Researcher: What surface does this 92-residue minibinder cover on its target, a polymerase X family protein from the Parcubacteria group?

The target sequence is: MVDYAINREIAELFRQKAEQFRSKQGESSFFRARAYTRAADAIDHLEESLSDMYRRSWIAGMQKIDGIGPRIARDIERELVRRGITR

The starting binder is: SMTLVEHLLDAVRRFRESGDAERAAREGYERLKAANPGNPALGEAAFEAFLEVLRAARRYVKAGKSDFEAFEMGLGDLPDDPQLERLEEALR

Backbone model:
């Protein structure tokens, strides 16, 4: 597994978000937490940095990743933009 | 009695069988209402929240994910909005 700093950092942010949902009561929050954990795991297994992927294909490339749909891809985009990573 | 999540999972399964997310959502919501007669939380906003989950799960059902995975991934795509949590609590 190749370690890309941006991938690791975004995966860590998503695991923090998953933990926030786990701290809430209710089954729906538990399932939301699982969705973010799944996305973090997918990011950890990528063979390309999210930065390079975004520069090449924008948000559309990220949505092809199993576990990453339109909303989670926009969350990644928001974080990349916040860090100054643009096309 | 079935929880909100159990009702939603059943609705995802029925969508997989019928292919019609709006119909599955309405039929599933009517079953939820029948199981919770007179509950004031079960109005139009609650139906819209129910339908939003089914629509979010739809893309993953079409991609071949299991009912459980499609529900889980669909919820991850929804906004961080407490509407579903409020509905869940109201049915407790």
């Amino acid at each position: 597994m190749v370690d890309y700093a941006i991938n690791r950092e975004i995966a860590e942010l998503f695991r923090q978000k998953a933990e926030q949902f786990r701290s809430k009561q209710g089954e729906s929050s538990f399932f939301r937490a699982r969705a973010y954990t799944r996305a973090a795991d997918a990011i950890d297994h990528l063979e390309e940095s999210l930065s390079d992927m975004y520069r090449r294909s924008w948000i559309a490339g990220m949505q092809k990743i199993d576990g990453i749909g339109p909303r989670i891809a926009r969350d990644i985009e928001r974080e990349l933009v916040r860090r100054g990573i643009t096309r | 009695s079935m929880t909100l999540v159990e009702h939603l999972l059943d609705a995802v399964r029925r969508f997989r069988e019928s292919g019609d997310a709006e119909r599955a959502a309405r039929e599933g919501y009517e079953r939820l209402k029948a199981a919770n007669p007179g509950n004031p939380a079960l109005g139009e906003a609650a139906f819209e929240a129910f339908l939003e989950v089914l629509r979010a799960a739809r893309r993953y059902v079409k991609a071949g994910k299991s009912d459980f995975e499609a529900f889980e991934m669909g919820l991850g795509d929804l906004p961080d909005d407490p509407q579903l949590e409020r509905l869940e609590e109201a049915l407790r």

Modeller: It covers the target helix carrying E27, S28, F31, R32, R34 and R38, the loop before it, and a second patch from D66 to R71. The surface is rich in arginine, with F31 offering an aromatic ring. Binder helix 4 supplies much of the contact, helped by helices 1 and 5 and nearby loops. All structures and binding effects described here are computed predictions, not laboratory measurements.

Researcher: With the starting binder as the baseline, what does D81G+E88S do in the first round?

Modeller: It is predicted to weaken binding. Binder D81 only grazes target R32, but E88 hydrogen-bonds to target S28 and the backbone of E27 and S28. The variant cannot be placed reliably. Serine may be too short to make those bonds, though either substitution could be responsible.

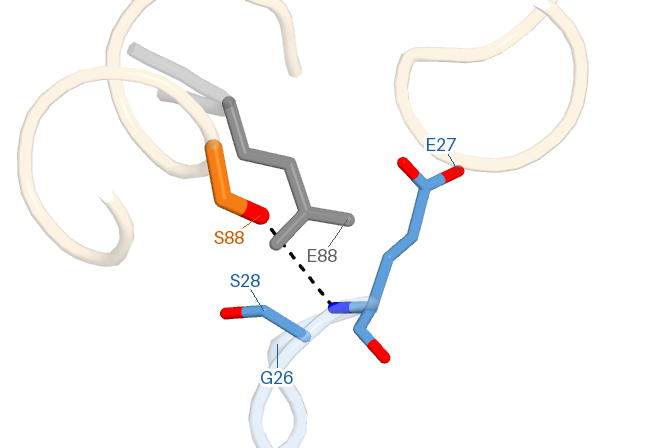
E88S beside target G26, E27 and S28, with the old side chain gray, the new one orange and target residues blue. In every panel, a dashed line is a polar contact in that particular model; the text follows the consensus of the predictions, so the two can differ.

Researcher: What about E85R, in helix 5?

Modeller: The predicted effect is negative. Binder E85 forms a salt bridge with target K24 and a hydrogen bond with S29. The variant's placement is uncertain, but putting a positive charge beside a lysine plausibly turns attraction into repulsion.

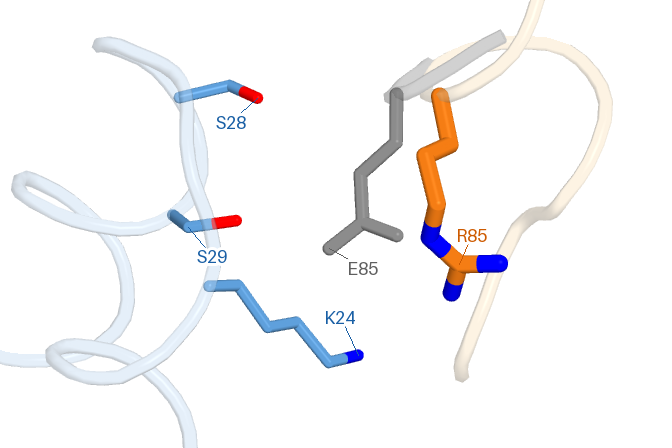
E85R laid onto the earlier design's pose, with target K24, S28 and S29.

Researcher: And E88Q on its own?

Modeller: That is predicted to weaken binding. Binder E88 lies near the like-charged target E27, so a neutral amide might seem helpful, yet no dependable binding arrangement emerges. I infer that the carboxylate's hydrogen bonds around target E27 and S28 outweigh the repulsion.

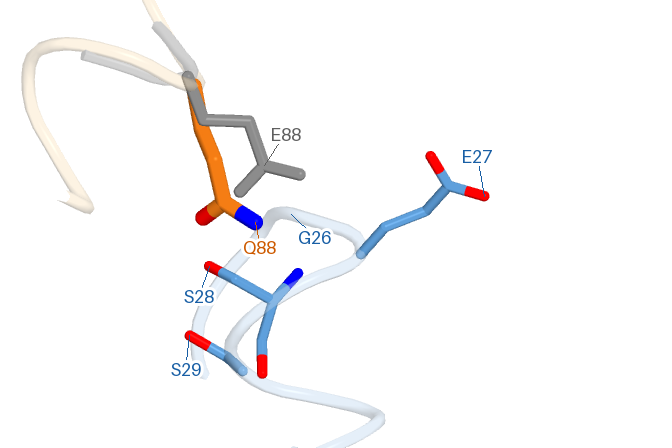
E88Q laid onto the earlier design's pose, with target G26, E27, S28 and S29.

Researcher: How does T3Y fare, in the binder's opening loop?

Modeller: Its predicted effect is negative. Binder T3 rests against target E27 and hydrogen-bonds to it. Tyrosine keeps a hydroxyl but holds it much farther out, which may spoil that fit. The variant's position is too uncertain to tell.

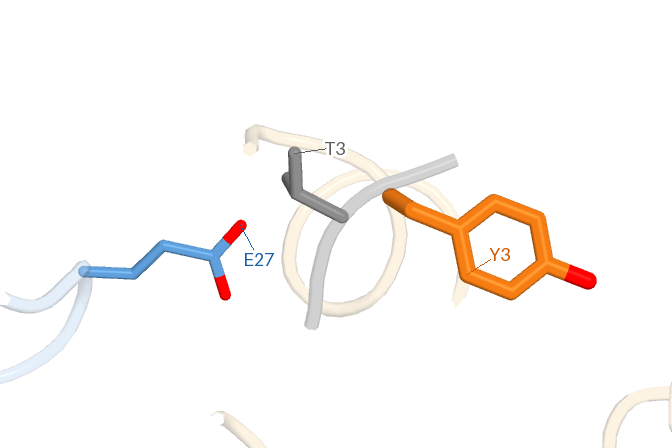
T3Y next to target E27.

Researcher: What happens with V5A+M73R?

Modeller: The pair is predicted to weaken binding. Binder V5, in helix 1, nestles against target E27, S28 and F31, while M73, in helix 4, meets target G67. The variant has no trustworthy placement. Trimming the valine or adding a positive charge near a basic surface could each do harm.

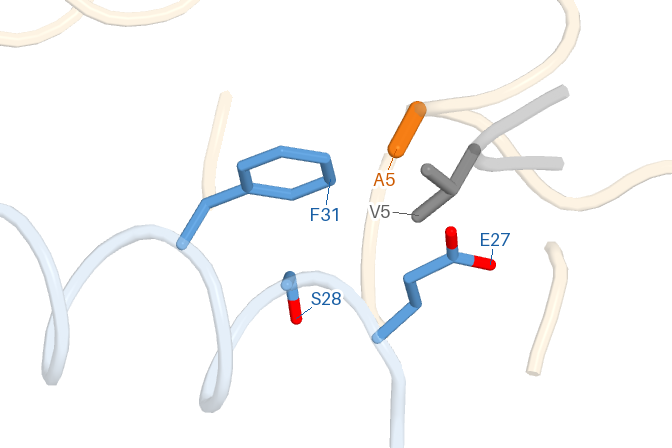
V5A with target E27, S28 and F31.

Researcher: What about S18T+F68E?

Modeller: This is predicted to strengthen binding greatly, and it becomes the baseline. Binder position 18, in helix 1, has no steady target contact before or after. In helix 4, F68 lies against target F31, and E68 keeps that contact while adding a salt bridge to target R34. Some packing by binder T3, D77 and E88 is lost. The new charge pair is the likeliest explanation, although neither substitution appears alone.

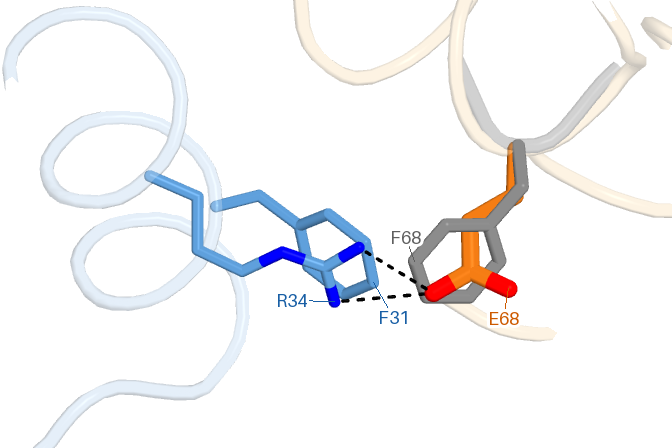
F68E with target F31 and R34.

Researcher: With both carried forward, what does M73Q do?

Modeller: The predicted effect is strongly negative. In this baseline, binder M73 sits against target R38 and G67. Glutamine holds no steady contact, and the binder adopts a different pose. Methionine's flexible, nonpolar side chain probably helps seat helix 4 in a way that a polar one cannot.

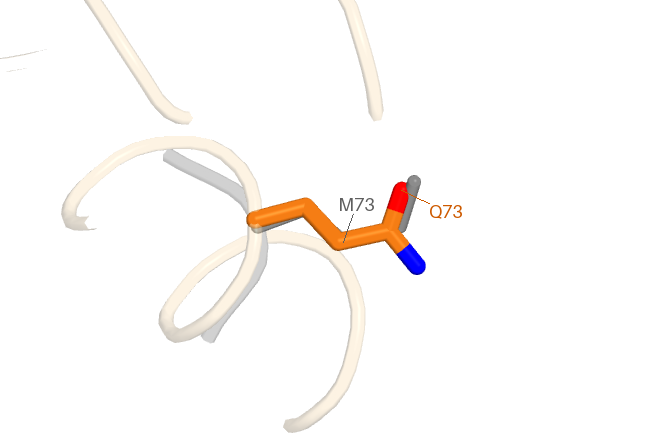
M73Q, with the old binder laid onto the new pose and no target residue close enough to draw.

Researcher: And L78I, in the loop after helix 4?

Modeller: It is predicted to weaken binding. Both residues make a backbone hydrogen bond to target R32. Elsewhere, binder D77 gains contact with target G69, and binder L84 loses contact with target S28. Isoleucine's branching near the backbone might shift the loop, but the contacts give no clear explanation.

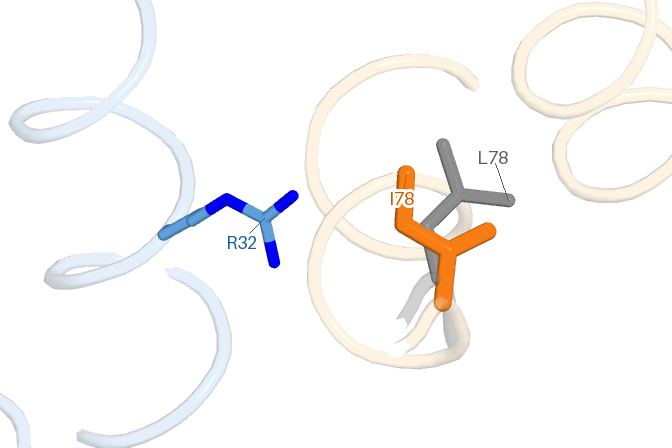
L78I beside target R32.

Researcher: How does the round with E72Q+L75Y turn out?

Modeller: Binding is predicted to weaken sharply. In helix 4, binder E72 lies against target R34 and A35 and forms salt bridges with R34 and R38. Binder L75 contacts target R32, with a backbone hydrogen bond as well. The variant has no reliable pose. Lost charge, added bulk or both could account for that.

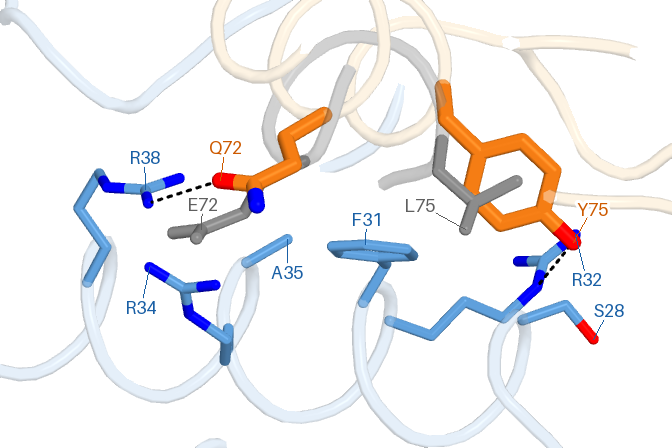
E72Q+L75Y with target S28, F31, R32, R34, A35 and R38.

Researcher: What do the loop substitutions L78E+D80S do?

Modeller: Their predicted effect is strongly negative. Binder E78 trades the backbone bond to target R32 for a salt bridge, and makes a backbone bond to target R71. However, binder D80 has salt bridges to target K17 and K24 and contact with F21, whereas S80 merely brushes R32. The binder also loses P79's backbone bond to target R32 and E69's salt bridge to target R38. The gains apparently fail to cover the losses, though the two substitutions cannot be separated.

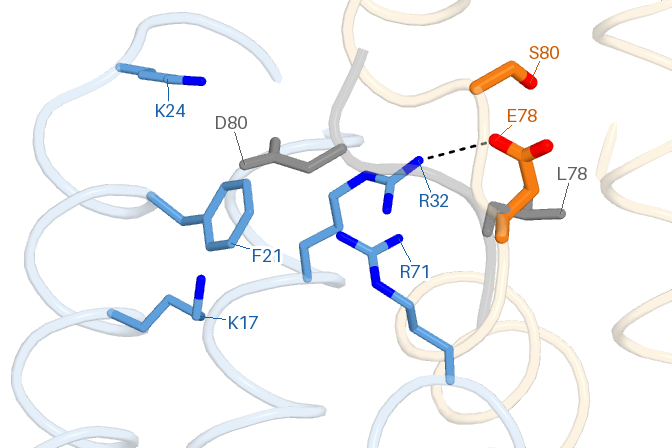
L78E+D80S with target K17, F21, K24, R32 and R71.

Researcher: And E68D+L75Y?

Modeller: Together they are predicted to weaken binding greatly. The shorter binder D68 loses both target F31 and the salt bridge to R34. Binder Y75 leans on target S28 and F31, giving up leucine's hold on R32, and the bridge from binder E69 to target R38 disappears. Both variants containing L75Y fare badly, which casts suspicion on it without isolating it.

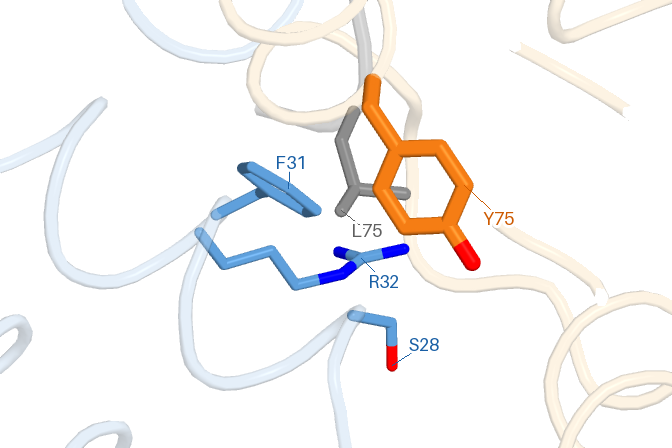
L75Y with target S28, F31 and R32.

Researcher: What comes of V5A+D77E?

Modeller: A large negative effect is predicted. Binder V5 fits against target E27, S28 and F31, whereas D77, in helix 4, only skims target G69, P70 and R71. The variant cannot be positioned with confidence. Lost valine packing would fit both rounds containing V5A, but the longer acid may contribute too.

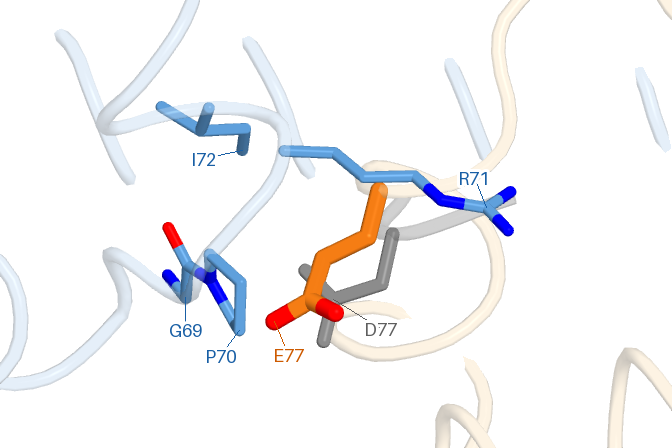
D77E with target G69, P70, R71 and I72.

Researcher: What about G76A, in helix 4?

Modeller: It is predicted to strengthen binding and joins the baseline. Binder G76 lightly touches target A35, Y36, R71 and I72, and alanine makes similarly faint contact with R32, A35, R71 and I72. Binder E72 gains contact with target F31, while binder M73 and L84 lose theirs with target R38 and S28, respectively. These shifts do not clearly explain the gain. Alanine may steady the helix or fill a small gap.

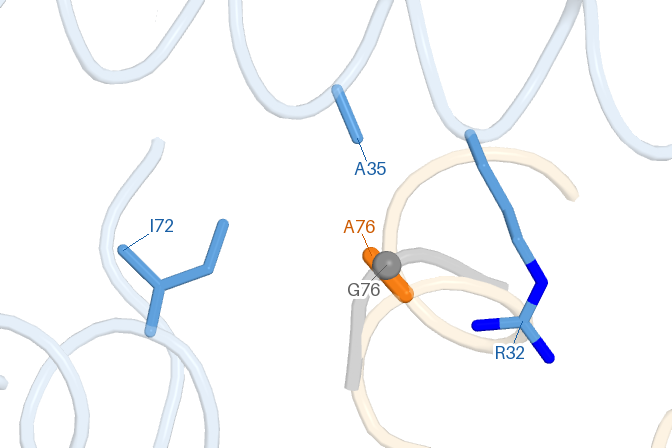
G76A with target R32, A35 and I72.

Researcher: How does H7Y fare, in helix 1?

Modeller: The predicted effect is about neutral, so the baseline keeps H7. Neither side chain has a steady target contact, which probably explains the indifference. Binder D80 gains a salt bridge to target R32, and binder E85 loses its hydrogen bond to target S29.

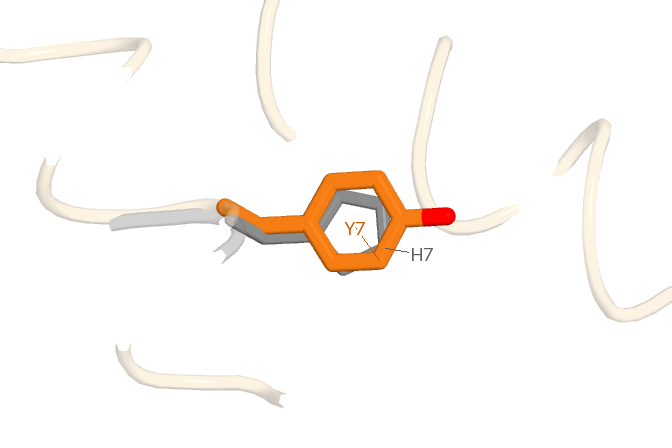
H7Y, with no target residue close enough to draw.

Researcher: What happens with E68A+L78F?

Modeller: Binding is predicted to weaken substantially. Binder A68 loses target F31 and R34, and F78 only grazes target R32 and R71, where L78 makes backbone hydrogen bonds. Binder E69 also loses its bridge to target R38, and E72 its packing against target R34 and A35. The result fits a need for glutamate at 68, but the bulky ring at 78 may share the blame.

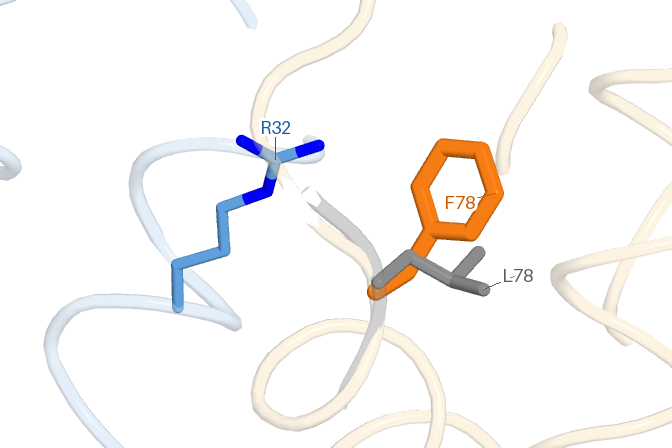
L78F beside target R32.

Researcher: And K65H, in the loop before helix 4?

Modeller: The predicted effect is negative. Binder K65 forms a salt bridge with target D66, which histidine replaces with a hydrogen bond. Being shorter and mostly uncharged, histidine is probably a poorer partner for aspartate. The shifts at binder D80 and E85 match those with the neutral H7Y, which points to the lost bridge.

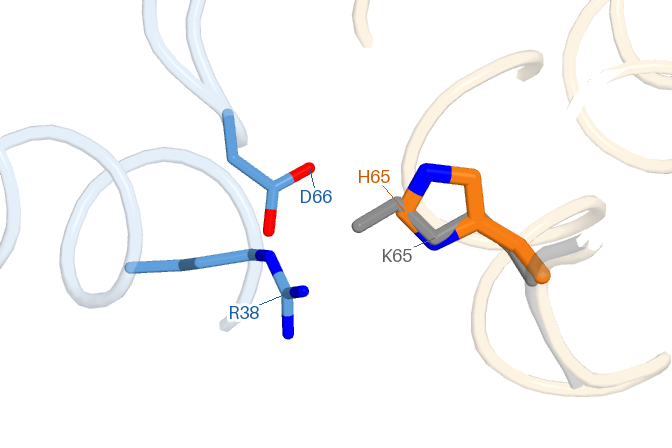
K65H with target R38 and D66.

Researcher: What does D80E do?

Modeller: It is predicted to strengthen binding and is carried forward. In the baseline it replaces, binder D80 contacts just target F21. From the same loop position, E80 lies against both F21 and R32 and forms a salt bridge with target K24. The extra methylene plausibly lets it reach these partners together. That comes despite binder L78 losing its backbone bond to target R71, and binder E85 its links to target K24 and S29.

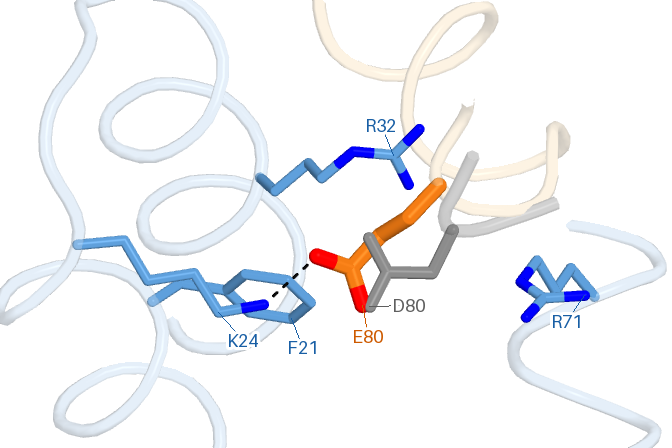
D80E with target F21, K24, R32 and R71.

Researcher: Which design is best overall?

Modeller: The one carrying S18T+F68E+G76A+D80E. It is predicted to bind far more strongly than the start, with a confidently modelled interface.

Its sequence is: SMTLVEHLLDAVRRFRETGDAERAAREGYERLKAANPGNPALGEAAFEAFLEVLRAARRYVKAGKSDEEAFEMGLADLPEDPQLERLEEALR

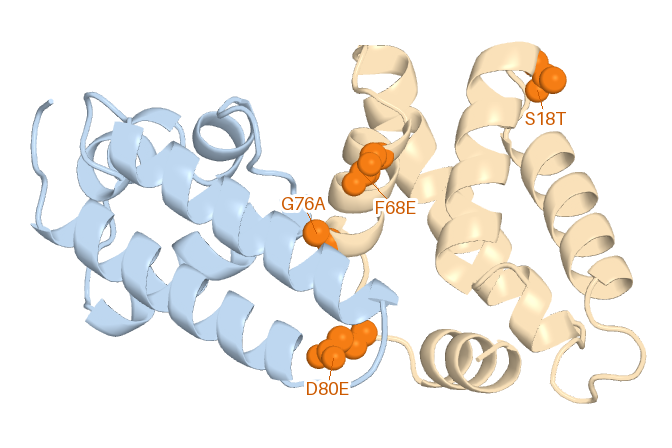
The whole final complex, with the target pale blue, the binder pale orange and side chains that differ from the start as orange spheres.

Researcher: So what does this target want from a binder?

Modeller: The predictions favor long acidic side chains facing its basic surface: binder E68, E69 and E72 toward target R34 and R38, and binder E80 toward target K24. At target D66 the charges reverse, and lysine is preferred at binder position 65.

They also favor close packing, with binder V5 and F71 against target F31, methionine at 73 against target G67, and a small alanine at 76. Binder L75, L78 and P79 hold target R32 through backbone hydrogen bonds, while binder T3 and E88 bond to the start of the target helix around E27 and S28.

The predictions argue against neutralizing binder E88, reversing the charge at 85, making 73 polar, or placing tyrosine at 3 or isoleucine at 78. Shorter side chains at 5 and 68, a neutral 72 and aromatic rings at 75 or 78 also look unfavorable, though that evidence comes only from paired substitutions.